Designing a minibinder against a Psychrobacter head-tail connector protein

The target is a head-tail connector protein from Psychrobacter: MAWVTLEEVKHHLRYDDDANDATLTMFIAAADSAINRYIDKDTPATGHDDIKVAALMLVGYFDDNRNVDNTAPTNGNYLPQPVVALLYPYRTPVVT

The starting binder is: SDGRLMEVVKEVLEKFGDKKSEKARKEADKFIDEQLKAKLPDFSDADKEFTHRELMRLLDASAELN

The predicted pose of the binder on its target:
Amino acid sequence: MAWVTLEEVKHHLRYDDDANDATLTMFIAAADSAINRYIDKDTPATGHDDIKVAALMLVGYFDDNRNVDNTAPTNGNYLPQPVVALLYPYRTPVVT
Amino acid sequence: SDGRLMEVVKEVLEKFGDKKSEKARKEADKFIDEQLKAKLPDFSDADKEFTHRELMRLLDASAELN
């Protein structure tokens, strides 16, 4: 399942109607892909408030910076440094 | 360095998350600016601006629920 729901995203970004639901759903999918690529694959799917905050922030970033065709501004793998800061605990340190 | 941003998020929501007044919102805005400068000095200005905006969104969402 996604880290955040469409309803949570709409609440975060203050959307009161369904006019942007398709766009926000694509942003959620892009945010999930980027987060899941970054964190360790064995990270439990629930119980992570900081991952949920990271997902909300990342969707907010996409919504603020939409391409002209309403797609996310990158290939969906871009992570702003504040998002990385929230996700970092879910990465295994480099092995030497 | 790990978890410092989430500490700021939690403190903002604890102090201001149930406040609906414009006065409280202005106080939260100042508090967030101070916290980001104090606890996350290595964030670029653009990253601080982005973080500030998103924290205000989280706060506004929390205030609506309470």

All structures and outcomes here are computed predictions, untested by experiment.

The first mutant is Val12Leu + Phe50Trp + Ala61Phe. Binder Val12 makes no steady contact, Phe50 on helix 3 nestles against target Met57, Tyr61, Pro80 and Pro82, and Ala61 meets target His11. With these in place, the binder is predicted to fall far short of the starting design, which remains the working design. No reliable pose emerges; perhaps the larger rings crowd the interface.

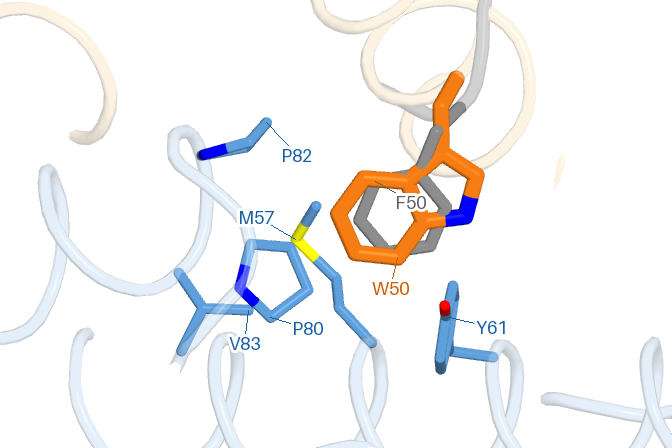
Phe50Trp near target Met57, Tyr61, Pro80 and Pro82, with the old side chain gray, the new one orange and target residues blue. Here and below, any dashes link polar atoms that lie close in one sampled model; the text follows the consensus of the predictions, so the two can differ.

Phe43Lys + Leu58Pro replaces a loop residue resting on target Gln81, Pro82 and Ala85, and a helix 3 residue touching target His12. Compared with the working design, this produces much looser predicted binding. The pose is uncertain. Lysine is a poor substitute for a greasy ring, and proline may break the helix.

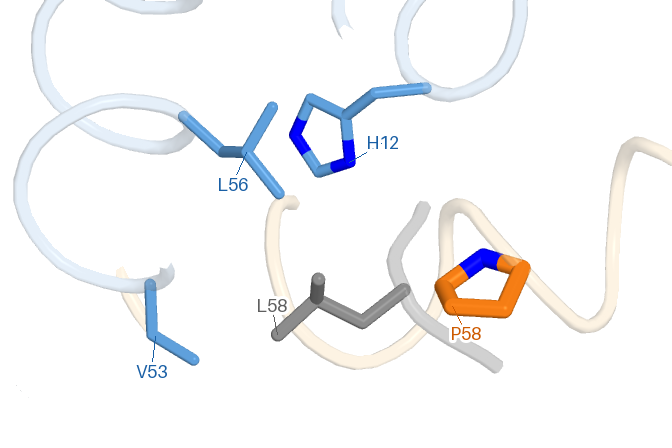
Leu58Pro, overlaid on the earlier pose, near target His12, Val53 and Leu56.

In Arg53Leu + Leu58Lys + Glu64Ser, the original arginine forms a salt bridge with target Asp64, the leucine touches target His12, and the glutamate contacts target His11 and pairs with target Arg14. What the mutations do, basically, is sharply reduce predicted binding. Both salt bridges vanish and Lys58 only grazes the target, so several losses probably add up.

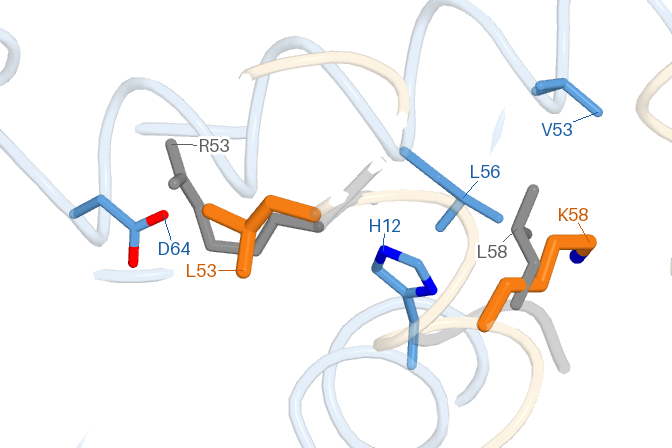
Leu58Lys and Arg53Leu near target His12, Leu56 and Asp64.

Next comes Leu5Ala + Asp60Asn + Ala61Ser. Leu5 on helix 1 leans on target Pro82 and Leu86, Asp60 brushes target Arg14, and Ala61 touches target His11, also hydrogen-bonding to it through the backbone. The modelled interaction loses much strength against the working design. No dependable pose is found, though shrinking Leu5 plausibly removes hydrophobic support.

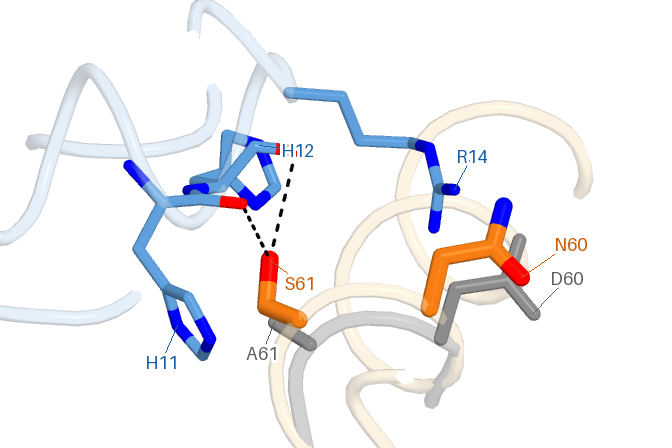
Ala61Ser and Asp60Asn near target His11, His12 and Arg14.

Met6Glu + Glu14Lys + Arg53Lys alters a methionine lying across target Asp49, Asp50, Val53 and Leu86, a noncontacting glutamate, and the arginine paired with target Asp64. The thing to know about this mutant is that it greatly weakens the predicted interaction. Lys53 keeps the salt bridge, but Glu6 loses the hydrophobic contacts and sits beside negatively charged target Asp50, making it the likeliest culprit.

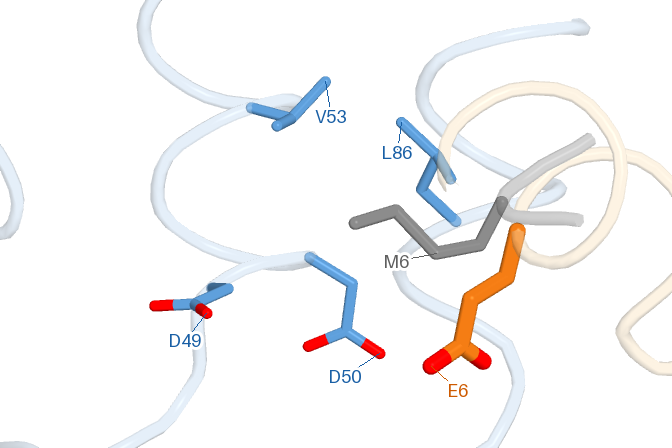
Met6Glu near target Asp49, Asp50, Val53 and Leu86.

Arg57Lys + Glu64Leu changes an arginine that touches target His12 and Leu13 and pairs with target Asp64, plus the glutamate paired with target Arg14. With both in place, the binder is predicted to underperform the working design badly. Lys57 retains the contacts, whereas Leu64 scarcely reaches target His11. Binder Asp60 takes over the bridge to target Arg14, apparently without compensating.

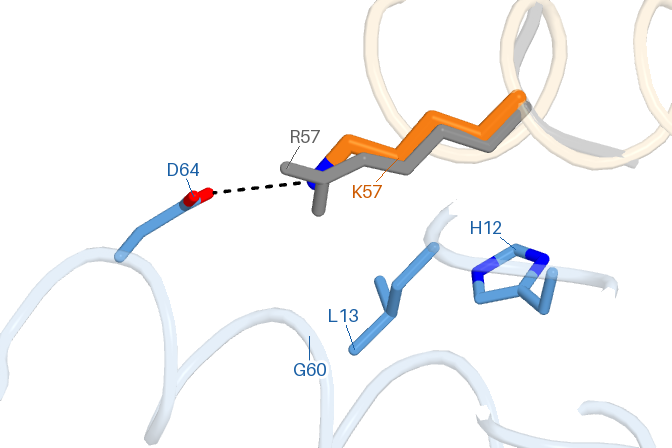
Arg57Lys near target His12, Leu13 and Asp64.

Asp2Leu + Glu64His changes a noncontacting loop residue and, again, the partner of target Arg14. Relative to the working design, the pair produces looser predicted binding. Leu2 gains contact with target Ala85 and Tyr88, and His64 still touches target His11, but the lost salt bridge may outweigh that gain.

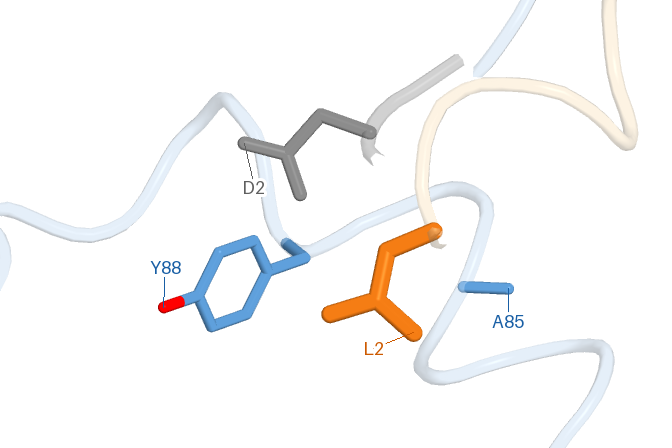
Asp2Leu near target Ala85 and Tyr88.

Phe50Tyr + Asp60Gln + Glu64Ile alters the ring beside target Met57 and both acids near target Arg14. The net effect is a steep drop in predicted binding. Tyr50 hydrogen-bonds to the backbone of target Met57, and Gln60 to target Arg14. However, Ile64 leaves the interface and Ala61 loses its backbone bond to target His11, which suggests a loosened helix end.

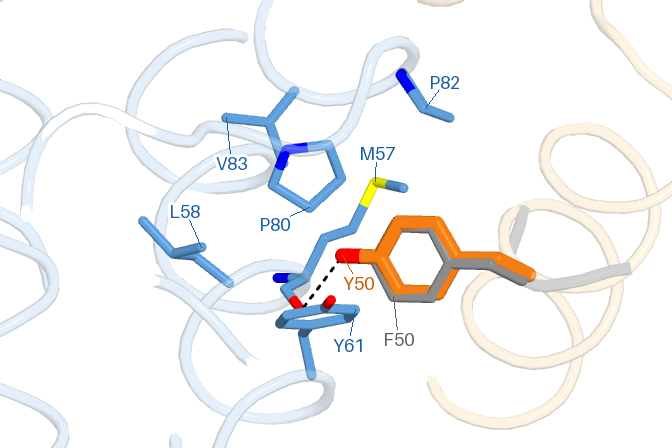
Phe50Tyr near target Met57, Tyr61, Pro80 and Pro82.

In Asp47Tyr + Glu64Gln + Leu65His, the original aspartate touches target Pro82, while the other two residues touch target His11. This variant's computed interaction is far weaker than the working design's. Tyr47 hydrogen-bonds to target Tyr78 and spreads over target Pro80, Gln81 and Pro82, but Phe50 loses target Pro80. Neutral Gln64 cannot form a salt bridge with target Arg14, another likely cost.

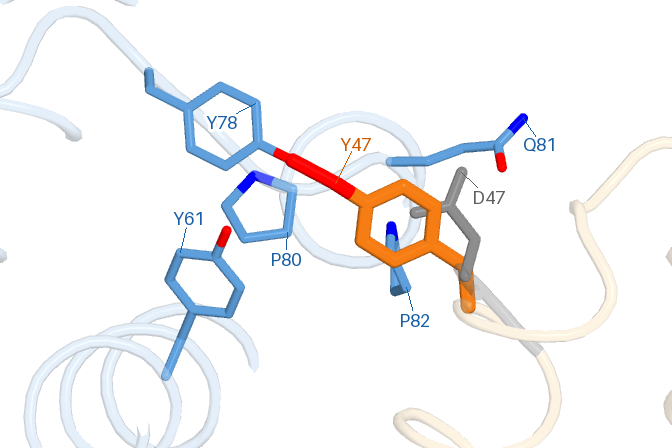
Asp47Tyr near target Tyr78, Pro80, Gln81 and Pro82.

Asp2Arg + Ala63Ile + Glu64Asp changes two noncontacting residues and the glutamate at target His11 and Arg14. The thing to know here is that the predicted interaction strengthens, so this becomes the working design. Binder Asp64 preserves both contacts, including the salt bridge. Arg2 only brushes target Tyr88 and Ile63 stays clear, so the contacts do not explain the gain.

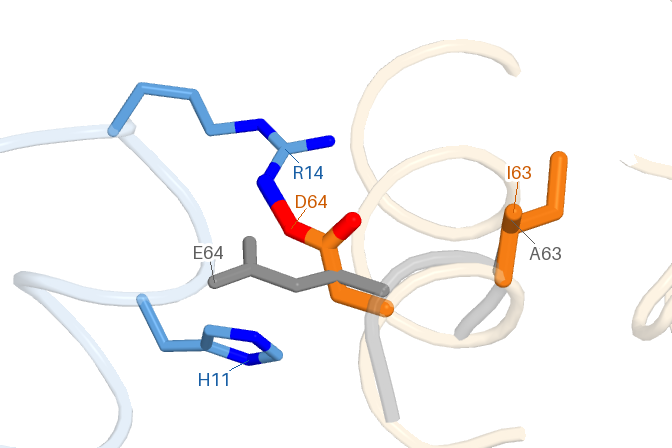
Glu64Asp and Ala63Ile, shown with target His11 and Arg14.

Now consider Met6Asn + Glu54Arg + Asp60Phe. Met6 covers target Val53 and its neighbors, and Asp60 skims target Arg14. Glu54 hydrogen-bonds to target His12, touches target Met57 and lies near the like charge of target Asp64. So changed, the binder is predicted to trail the working design by far. Arg54 pairs with target Asp64, but Arg57 loses that bridge and approaches positive target Arg14, suggesting the binder's arginines compete. Asn6 gains hydrogen bonds but gives up target Val53.

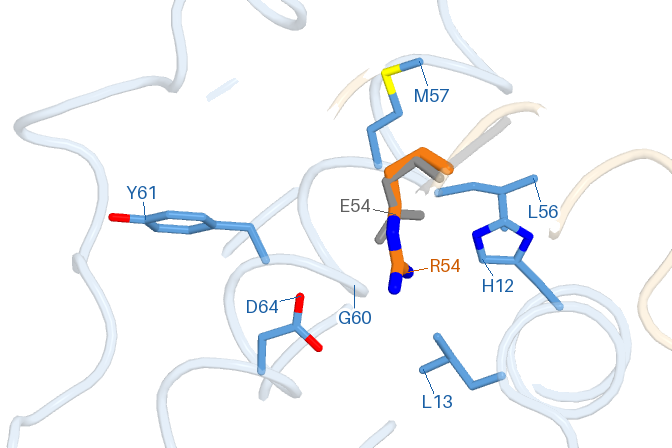
Glu54Arg near target His12, Met57, Gly60 and Asp64.

Arg57Lys + Asp60Glu alters the arginine spanning target His12, Leu13 and Asp64, and the acid skimming target Arg14. Compared with the working design, these produce much looser modelled binding. Of those three partners, Lys57 keeps only target His12. Glu60 pairs with target Arg14 while binder Asp64 lets go, so even charge-preserving swaps seem able to upset this network.

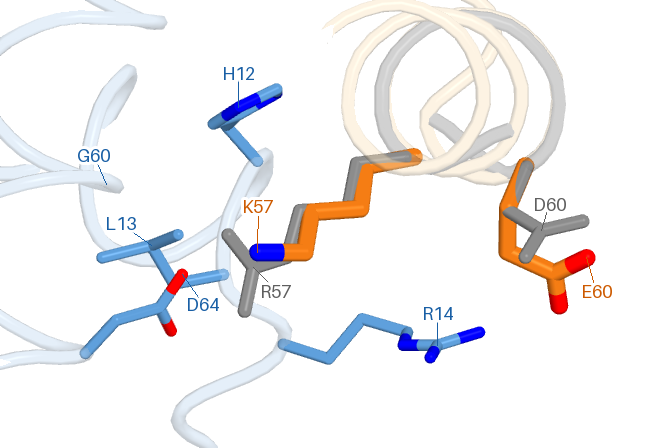
Arg57Lys and Asp60Glu near target His12, Leu13, Arg14 and Asp64.

Phe50Tyr + Arg57Gly revisits the ring beside target Met57 and that same arginine. What this does is reduce predicted binding. Tyr50 again bonds to the backbone of target Met57, but Gly57 offers only a backbone hydrogen bond to target His12. The salt bridges from binder positions 57 and 64 disappear, probably outweighing the new bonds.

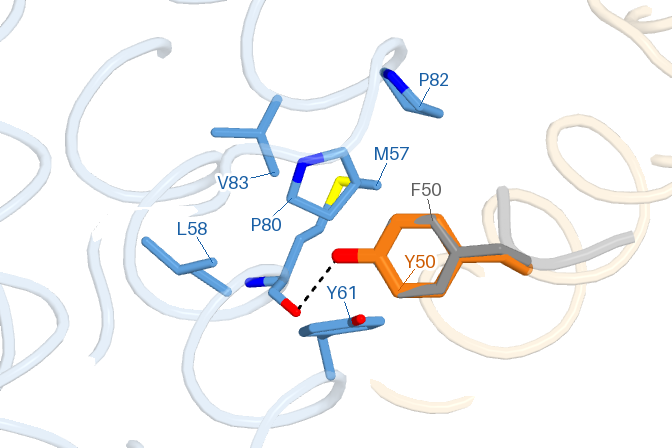
Phe50Tyr near target Met57, Tyr61, Pro80 and Pro82.

Ala61Val + Leu65Thr changes two helix 3 residues that both touch target His11. The predicted interaction gains strength over the working design, and both mutations are carried forward. Val61 keeps the contact, Thr65 largely withdraws, and binder Asp64 gains a hydrogen bond to target His11. The helix end may sit better, though neither mutation can be credited alone.

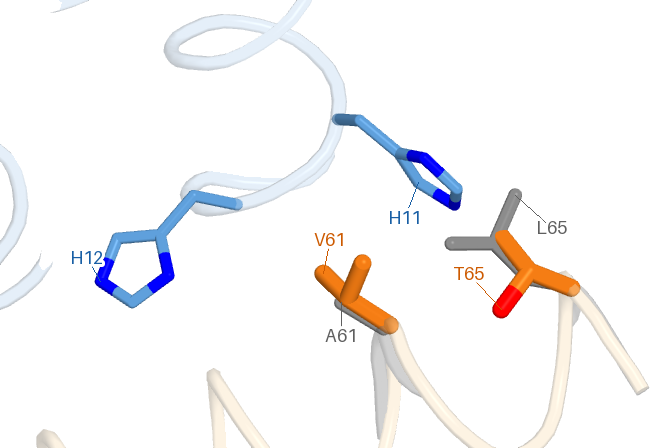
Ala61Val and Leu65Thr near target His11 and His12.

In Arg2Met + Glu54Leu, the arginine being replaced now rests on target Tyr88, and the glutamate hydrogen-bonds to target His12. The key point is that the pair severely weakens the predicted interaction. No trustworthy pose results. Leucine's side chain cannot make that hydrogen bond, which may matter more than removing a charge near target Asp64.

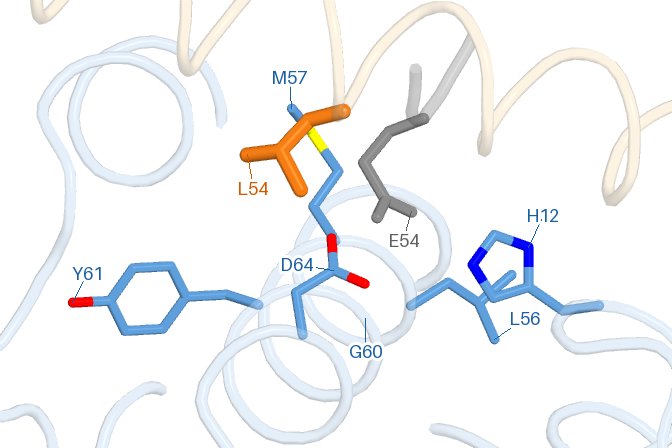
Glu54Leu near target His12, Met57 and Asp64.

Leu5Lys + Leu58Thr replaces one leucine lying on target Pro82 and Leu86 and another on target His12. With these in place, the binder is expected to perform far below the working design. The model cannot place it reliably, plausibly because two hydrophobic contacts turn polar.

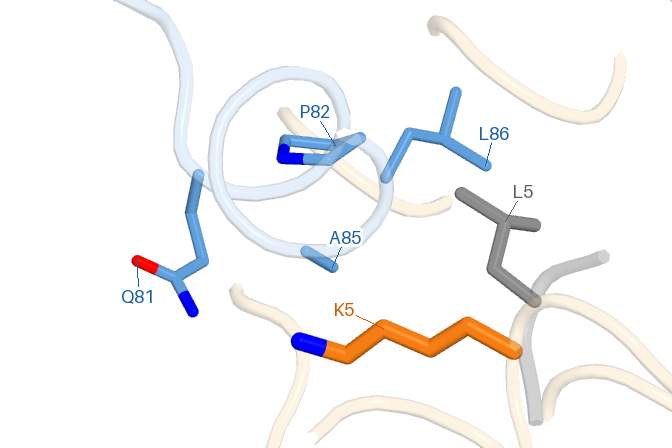
Leu5Lys, overlaid on the earlier pose, near target Pro82, Ala85 and Leu86.

Asp47Asn + Arg53Thr alters the residue touching target Pro82 and an arginine paired with target Asp64. Against the working design, this gives much looser predicted binding. Asn47 adds contact with target Gln81, but Thr53 loses touch with the target and binder Asp64 loses its hydrogen bond to target His11. The missing salt bridge is a likely cause.

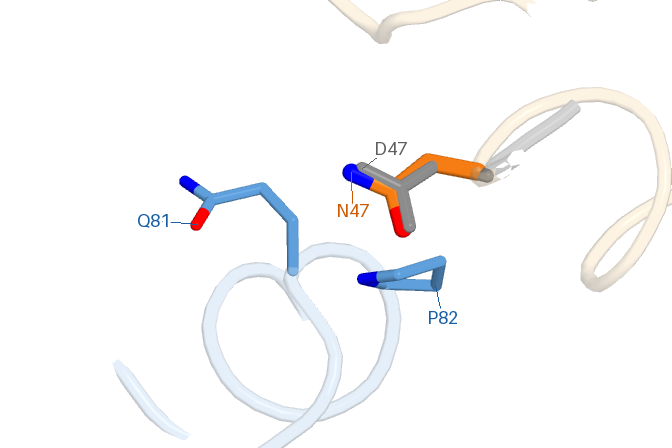
Asp47Asn near target Gln81 and Pro82.

Asp47Met + Arg53Tyr changes the same partners of target Pro82 and Asp64. The effect is a large reduction in predicted binding. Met47 covers target Pro80, Gln81 and Pro82, yet Tyr53 makes no steady contact and Met6 slips off target Val53. Extra packing apparently cannot replace the charge pair.

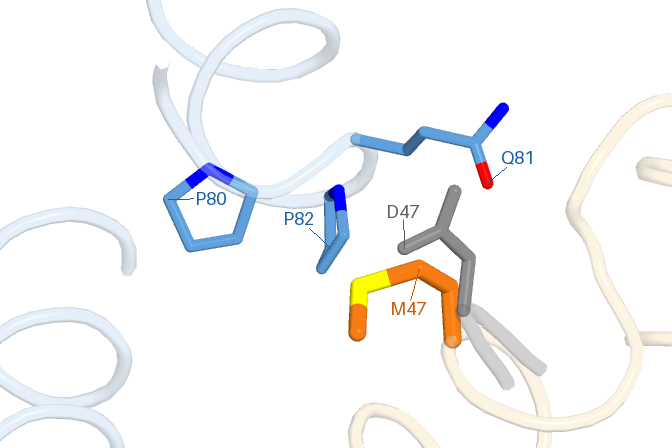
Asp47Met near target Pro80, Gln81 and Pro82.

The best design overall carries Asp2Arg + Ala61Val + Ala63Ile + Glu64Asp + Leu65Thr. It is predicted to bind better than the start, with a confidently modelled interface: SRGRLMEVVKEVLEKFGDKKSEKARKEADKFIDEQLKAKLPDFSDADKEFTHRELMRLLDVSIDTN

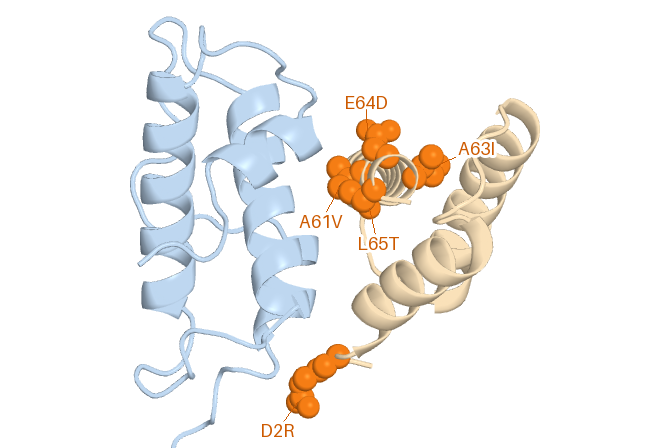
The final complex, with the target pale blue, the binder pale orange and side chains that differ from the start as orange spheres.

Because mutations always came in groups, single-position preferences are inferences. The predictions favor hydrophobic binder residues at Leu5, Met6, Phe43 and Phe50, covering target Val53, Met57, Tyr61 and the stretch from Pro80 to Leu86, with Leu58 against target His12. They favor binder Arg53 and Arg57 facing target Asp64, Glu54 hydrogen-bonding to target His12, a compact hydrophobic residue such as Val61 at target His11, and an acid at binder position 64 for target Arg14.

They disfavor charged or polar replacements at the hydrophobic positions, proline within helix 3, an acid beside target Asp50, and trading an established salt bridge for added contact elsewhere.